# Binder variants against a Bacteroides DUF4468 domain-containing protein

Target sequence: MKKLLLLLLVSLSASVYSQDTFLNFKIFNDRIIWQKVYETSFSTQEVIDYFKIFGNISIAEQTESRIIGSSSGNKIDFNKYKGSKIGNTIFDDDLAYKVIIDLKDKKYRVTILDIQFTKGGGIMIDGWGNTGNRSSIIDNKYIKDNKFKNSFSREGSESLDKFFIDKFSVKKLLDIF

Starting binder: SAKERNKKAVKDYLKFAKEQGVSEKDAEAIAELAQKMLEEFGLQDNADKLAQGMMYYYKLYMKAQAQ

Predicted structure:
Amino acid sequence: MKKLLLLLLVSLSASVYSQDTFLNFKIFNDRIIWQKVYETSFSTQEVIDYFKIFGNISIAEQTESRIIGSSSGNKIDFNKYKGSKIGNTIFDDDLAYKVIIDLKDKKYRVTILDIQFTKGGGIMIDGWGNTGNRSSIIDNKYIKDNKFKNSFSREGSESLDKFFIDKFSVKKLLDIF
Amino acid sequence: SAKERNKKAVKDYLKFAKEQGVSEKDAEAIAELAQKMLEEFGLQDNADKLAQGMMYYYKLYMKAQAQ
């Protein structure tokens, strides 16, 4: 039993070391994760307050050094966030994700996972006659053999990267006045 | 309505900022900034977040003025 569990853990660790990256996206444990470290002159509390007010985050847990939550109802403005996009794709749909913000003095790291797009405007009936929105989690669509499929870059992920970069950049008064 | 609640939040903030000695021009710029930030994140109908946002930038403004 111990040897099998150890072999499974080693196998999982080898899977982790077989990561692929594209922009700020990376593949970790069969998941697409977006992660970026920001430097800021804001205090940790000022960063926390900013994301509580402006982040569009439903907070599940907050400490003095971490925010964990989810976000929904987001839309990528492809006119503002330009990038490769061939036709209509799931990136046109309503964006939802989980987010972890780790805070240190003069730095914060944003980790975004469980990235999904929901085709909006309708109530979807599942195979049992129930209603609900249809969701597409990107982990299931854009990974092949531990690498990003070429369609990932062509279908809107460059714009998504820019959207996340901008959305999680704490805006200073000087940048706007 | 959300529009009415937002209008009241801005009015209350502008009165507060004036009482603190902030110029009408600067107080309105802070309110506009907070509204614009909420609008960019789909929160434009949340008057509580608007009030919080105006106070957030007001505090940063006052900190900068003290330097």
């Amino acid at each position: 039993m111990k040897k099998l569990l150890l072999l499974l853990l080693v196998s999982l660790s080898a899977s982790v070391y077989s990561q692929d990256t594209f922009l700020n996206f990376k593949i970790f444990n069969d998941r697409i994760i977006w992660q970026k470290v920001y430097e800021t002159s804001f205090s940790t509390q000022e960063v926390i307050d900013y994301f509580k007010i402006f982040g569009n985050i439903s907070i599940a847990e907050q400490t003095e050094s971490r925010i964990i939550g989810s976000s929904s109802g987001n839309k990528i403005d492809f006119n503002k966030y330009k990038g490769s996009k061939i036709g209509n794709t799931i990136f046109d749909d309503d964006l939802a994700y989980k987010v972890i913000i780790d805070l240190k003095d003069k730095k914060y790291r944003v980790t975004i996972l469980d990235i999904q797009f929901t085709k909006g405007g309708g109530i979807m009936i599942d195979g049992w006659g129930n209603t609900g929105n249809r969701s597409s989690i990107i982990d299931n669509k854009y990974i092949k053999d531990n690498k990003f499929k070429n369609s990932f870059s062509r279908e809107g992920s460059e714009s998504l990267d820019k959207f996340f970069i901008d959305k999680f950049s704490v805006k200073k008064l000087l940048d706007i006045f | 309505s959300a529009k009415e609640r937002n209008k009241k939040a801005v009015k209350d903030y502008l009165k507060f900022a004036k009482e603190q000695g902030v110029s009408e021009k600067d107080a309105e710029a802070i309110a506009e900034l907070a509204q614009k930030m909420l609008e960019e994140f789909g929160l434009q109908d949340n008057a509580d977040k608007l009030a919080q946002g105006m106070m957030y930038y007001y505090k940063l403004y006052m900190k900068a003025q003290a330097q």

All structures and changes in binding described here are computed predictions, with nothing measured in an experiment.

## Helices 2 and 3 along target I53 and F54

Step 1 applies A29K+M37F+G53V to the starting binder, the first template. Binder A29 rests against target F177, M37 meets target F54 and K171, and G53 grazes target I53 and F54. Bottom line on the combination: far poorer predicted binding. No reliable bound arrangement emerges. Larger side chains may crowd target F54, but no single mutation can be blamed.

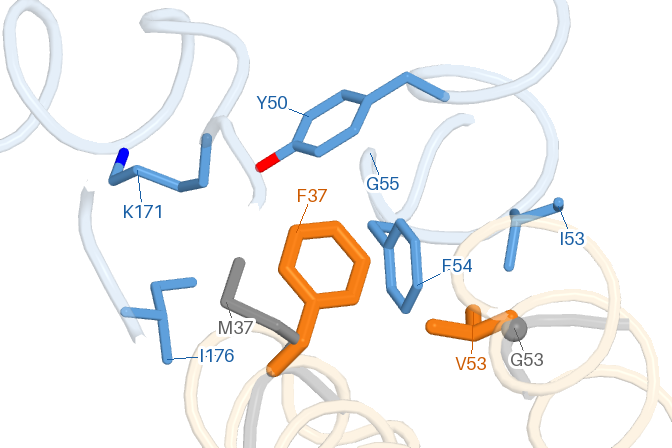
M37F and G53V laid onto the template's pose near target I53, F54 and K171, with old side chains gray, new ones orange and target residues blue. Only one of the repeated predictions is pictured each time, with dashes for its possible hydrogen bonds; the discussion ignores those that don't recur across predictions.

Step 2, K49Y, replaces a binder lysine that hydrogen-bonds to the backbone of target K52 and leans on target I53. Of note, K49Y is predicted to weaken affinity sharply. The variant cannot be placed with confidence. A rigid ring probably cannot reach that backbone as flexible lysine does.

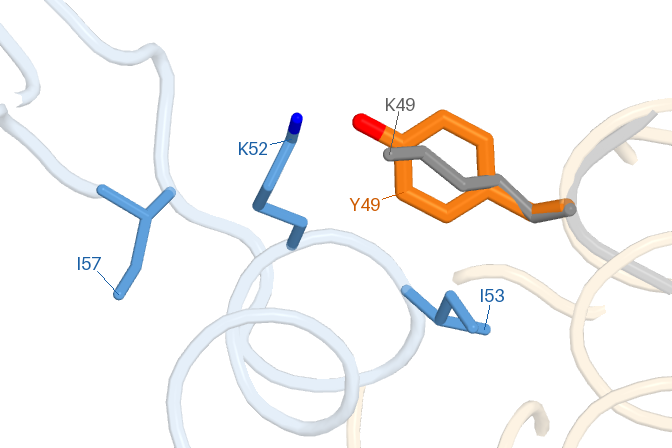
K49Y overlaid on the template's pose, with target K52, I53 and I57.

Step 3 is Y56A, in helix 3. The binder's tyrosine lies among target E46, D49, Y50, I53 and F54 and hydrogen-bonds to the E46 backbone. For this variant, computed affinity falls far below the template's. There is no dependable pose, plausibly because alanine leaves a broad pocket empty.

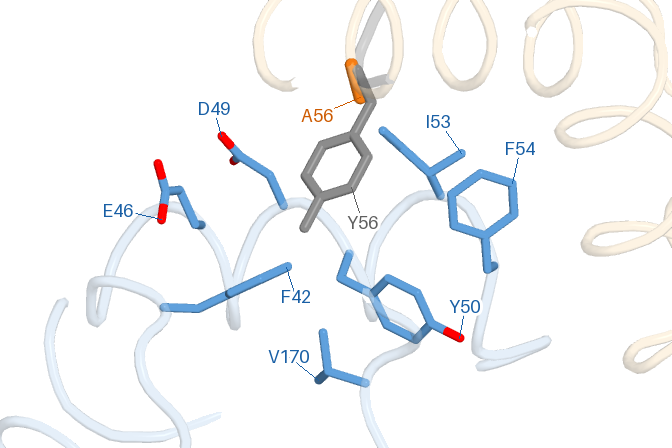
Y56A laid onto the template's pose among target E46, D49, Y50, I53 and F54.

Step 4, Y57F, removes the hydroxyl from a binder tyrosine that touches target F54 and L173 and hydrogen-bonds to the backbone of target K171. The bottom line is essentially unaffected predicted binding, so the template keeps Y57. The new ring retains only target F54, while binder M37 picks up target Y50. The hydrogen bond appears dispensable, or its loss is offset.

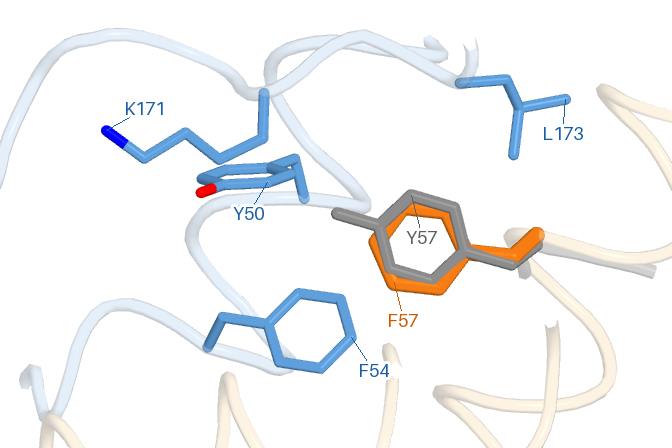
Y57F beside target Y50, F54, K171 and L173.

Step 5, A34Y, changes a helix 2 alanine that just brushes target F54. A34Y greatly weakens modelled affinity for the target. No trustworthy placement is found. The likely reason is that the space beside target F54 admits a methyl group but not another ring.

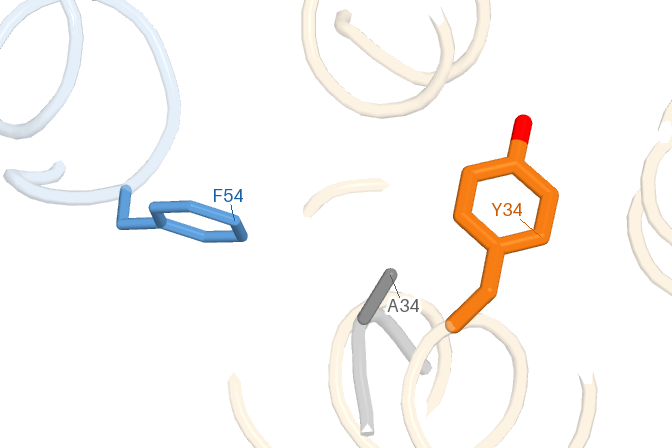
A34Y superimposed on the template's pose next to target F54.

## Helix 3 facing target E46 and I53

Step 6, Y56R, returns to the binder tyrosine seated between target E46, D49, Y50, I53 and F54. With arginine here, predicted affinity is greatly decreased relative to the template. The bound arrangement is uncertain. Size alone seems insufficient: although acidic target residues are close, the pocket probably prefers an aromatic ring to a buried charge.

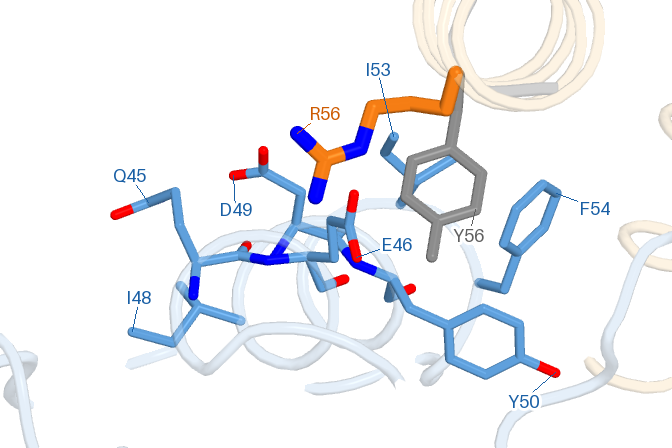
Y56R laid onto the template's pose near target E46, D49, Y50 and I53.

Step 7, K63F, replaces the binder lysine that forms a salt bridge with target E46. Bottom line on K63F: poorer predicted binding. The pose is too uncertain to assign new contacts, but phenylalanine cannot pair with a carboxylate, which may account for the loss.

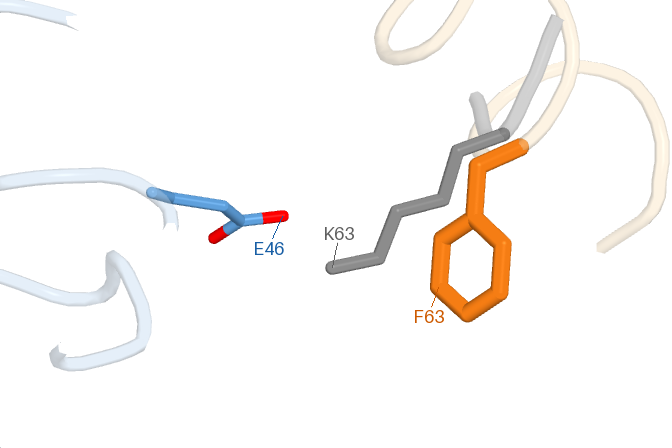
K63F alongside target E46.

Step 8, Q52A, shortens a binder glutamine lying against target I53. This mutation leaves expected affinity about as it is, and the starting binder remains the template. Alanine still reaches target I53, although binder K49 loses its contact there. The glutamine's amide apparently contributes little.

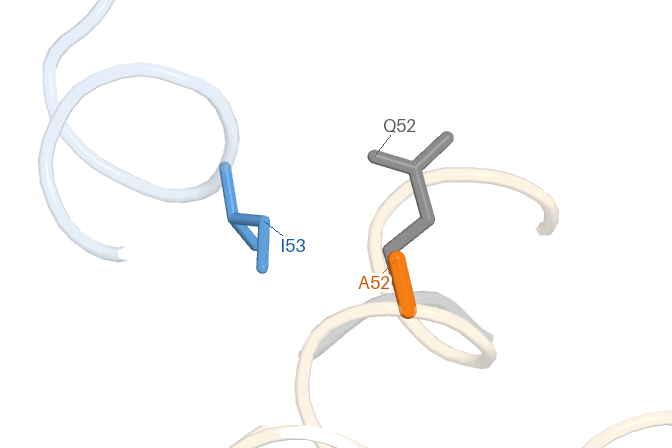
Q52A next to target I53.

## The two ends of helix 2

Step 9 is F41N, where the binder's phenylalanine sits against target F54 and K167. For this variant, predicted affinity rises far above the template's, and it becomes the new template. Asparagine stays in contact with target F54 and adds hydrogen bonds to that residue's backbone and to target K167. This edge of the site seems to suit a compact amide, which can satisfy polar groups that a phenyl ring only covers.

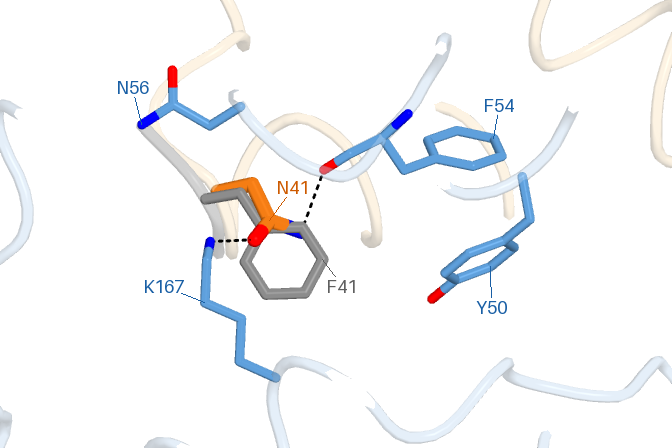
F41N with target Y50, F54, N56 and K167.

Step 10, A29Y, enlarges the binder alanine that meets target F177. The bottom line is little change in computed binding, and the mutation is not kept. Tyrosine touches target L173 and F177 and hydrogen-bonds to the L173 backbone. These added contacts do not explain the flat result.

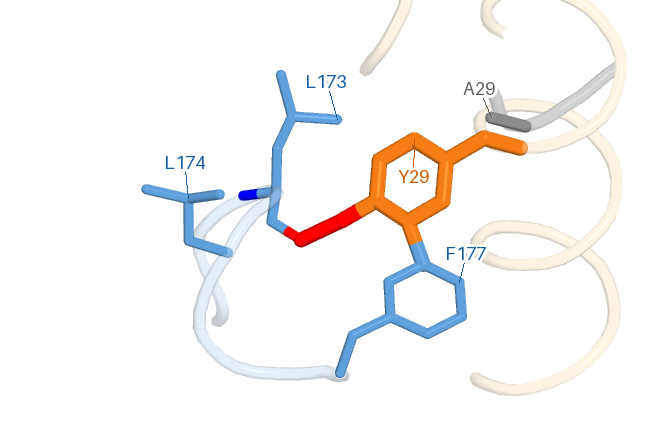
A29Y near target L173, L174 and F177.

## Helix 3 between the target's helix and C-terminal segment

Step 11 combines K49R+Y57M+K63M. In the template, binder K49 engages target I53 and the K52 backbone, Y57 meets target F54, L173 and the K171 backbone, and K63 pairs with target E46. Together the mutations weaken predicted affinity, so the template stands.

Binder R49 hydrogen-bonds to the backbones of target K52 and I53, M57 touches target F54 and I176, and M63 hardly reaches target E46. Contacts also shift elsewhere: target F177 trades binder A29 for A64, and binder M37 trades target K171 for Y50. The lost salt bridge is a plausible cause, consistent with K63F, but it is not isolated here.

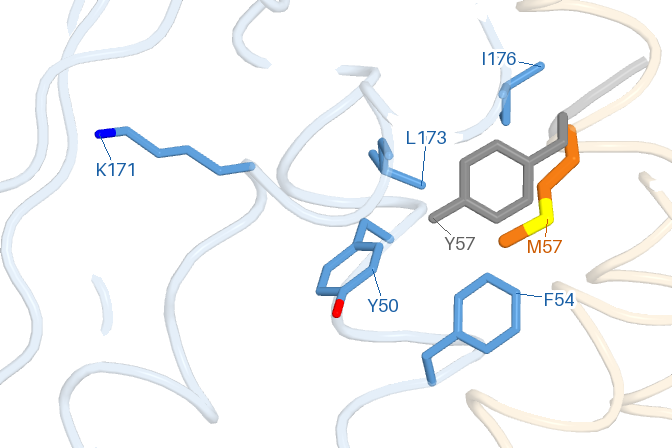
Y57M among target Y50, F54, K171, L173 and I176.

Step 12, Y56F, takes the hydroxyl off the binder ring that hydrogen-bonds to the target E46 backbone and contacts target E46, D49, Y50, I53 and F54. Modelled affinity is increased relative to the template, and Y56F is carried forward with F41N. The ring gives up the hydrogen bond and target F54, gains target F42 and keeps its other neighbours. Read with Y56A and Y56R, this suggests that the ring is what matters, and that it settles better without a polar tip to bury.

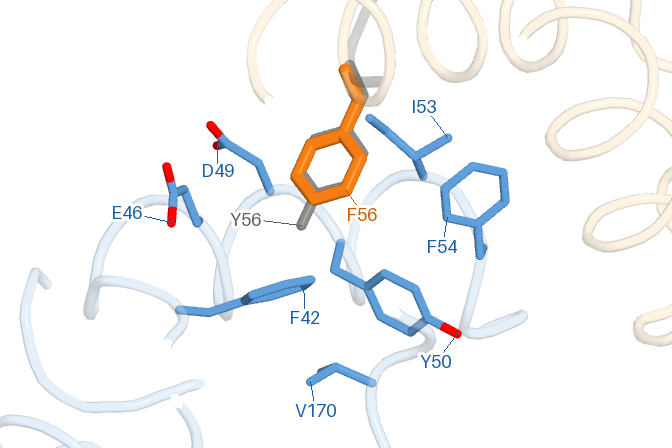
Y56F surrounded by target F42, E46, D49, Y50, I53 and F54.

Step 13, Y61L, replaces a binder tyrosine that now touches target L173 and F177. Bottom line on Y61L: predicted binding is about the same, and the template is unchanged. Leucine keeps target L173, while binder I30 also reaches that residue and binder E40 gains a salt bridge with target K80. An aromatic side chain seems unnecessary here.

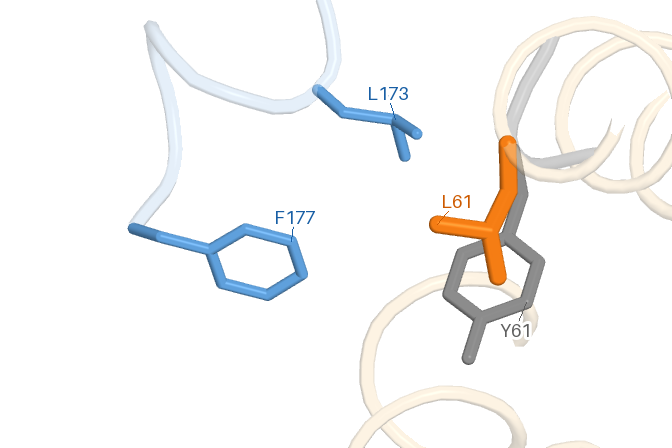
Y61L beside target L173 and F177.

## Around target Y50, F54 and K171

Step 14 is K7E+M37I+Y61L. Binder K7, in helix 1, has no lasting target contact, M37 lies against target F54 and K171, and Y61 meets target L173 and F177. The set improves predicted affinity for the target, and all three mutations enter the template.

Binder I37 adds target Y50 to the methionine's contacts, E7 has no steady partner, and L61 only skims target L173 and I176. Binder A34, E40 and Y57 gain contacts with target F54, K80 and K171, respectively. Since Y61L alone changes little, a snugger fit of branched isoleucine is a reasonable inference. A charge effect from K7E, or cooperation among the mutations, remains possible.

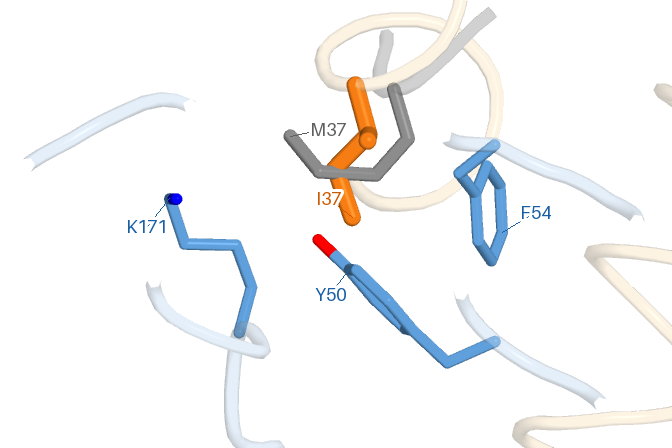
M37I with target Y50, F54 and K171.

Step 15 is I37M+E40A+L60K. Binder I37 touches target Y50, F54 and K171, E40 pairs with target K80 while near the like-charged target D166, and L60 rests on target F42 and E46. The variant's computed affinity is decreased relative to the template, so it is dropped. Binder M37 loses target Y50 and A40 makes no stable contact, while K60 keeps target F42 and forms a salt bridge with target E46. The new ion pair may not repay the lost packing and the lost bridge to target K80, though the effects cannot be separated.

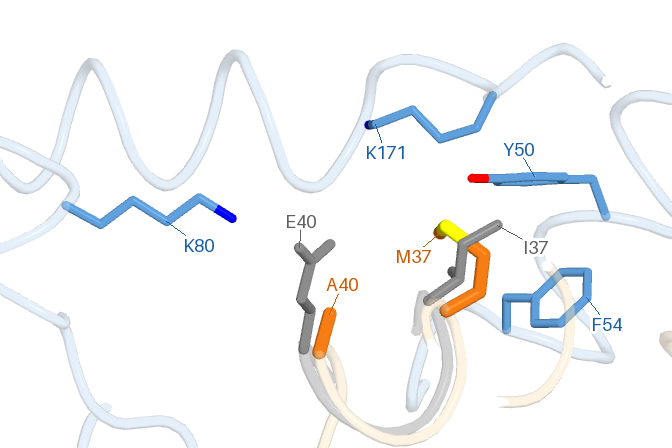
I37M and E40A near target Y50, F54, K80 and K171.

## The whole interface

The best-ranked design carries K7E+M37I+F41N+Y56F+Y61L. Its predicted binding is far better than the starting binder's, and its interface is confidently modelled.

Final binder: SAKERNEKAVKDYLKFAKEQGVSEKDAEAIAELAQKILEENGLQDNADKLAQGMMFYYKLLMKAQAQ

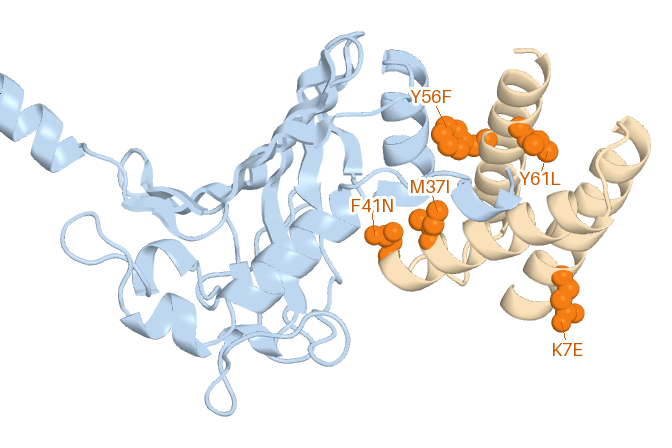
The final complex, with the target pale blue, the binder pale orange and side chains that differ from the start as orange spheres.

The predictions favor a nonpolar core with polar edges. The clearest preferences are an aromatic ring at binder position 56, best as phenylalanine against target F42, Y50 and I53, and asparagine at 41, hydrogen-bonding to target K167 and the F54 backbone. Around target F54, they favor a small residue at binder position 34, either tyrosine or phenylalanine at 57 and, less certainly, isoleucine at 37.

At the edges, they favor binder K49 for the target K52 backbone and binder K63 for target E46. Support for binder E40 and L60 comes only from a combined change, while positions 29, 52 and 61 tolerate the single substitutions tried. The changes to avoid, on these predictions, are alanine or arginine at 56 and aromatic rings at 34, 49 or 63.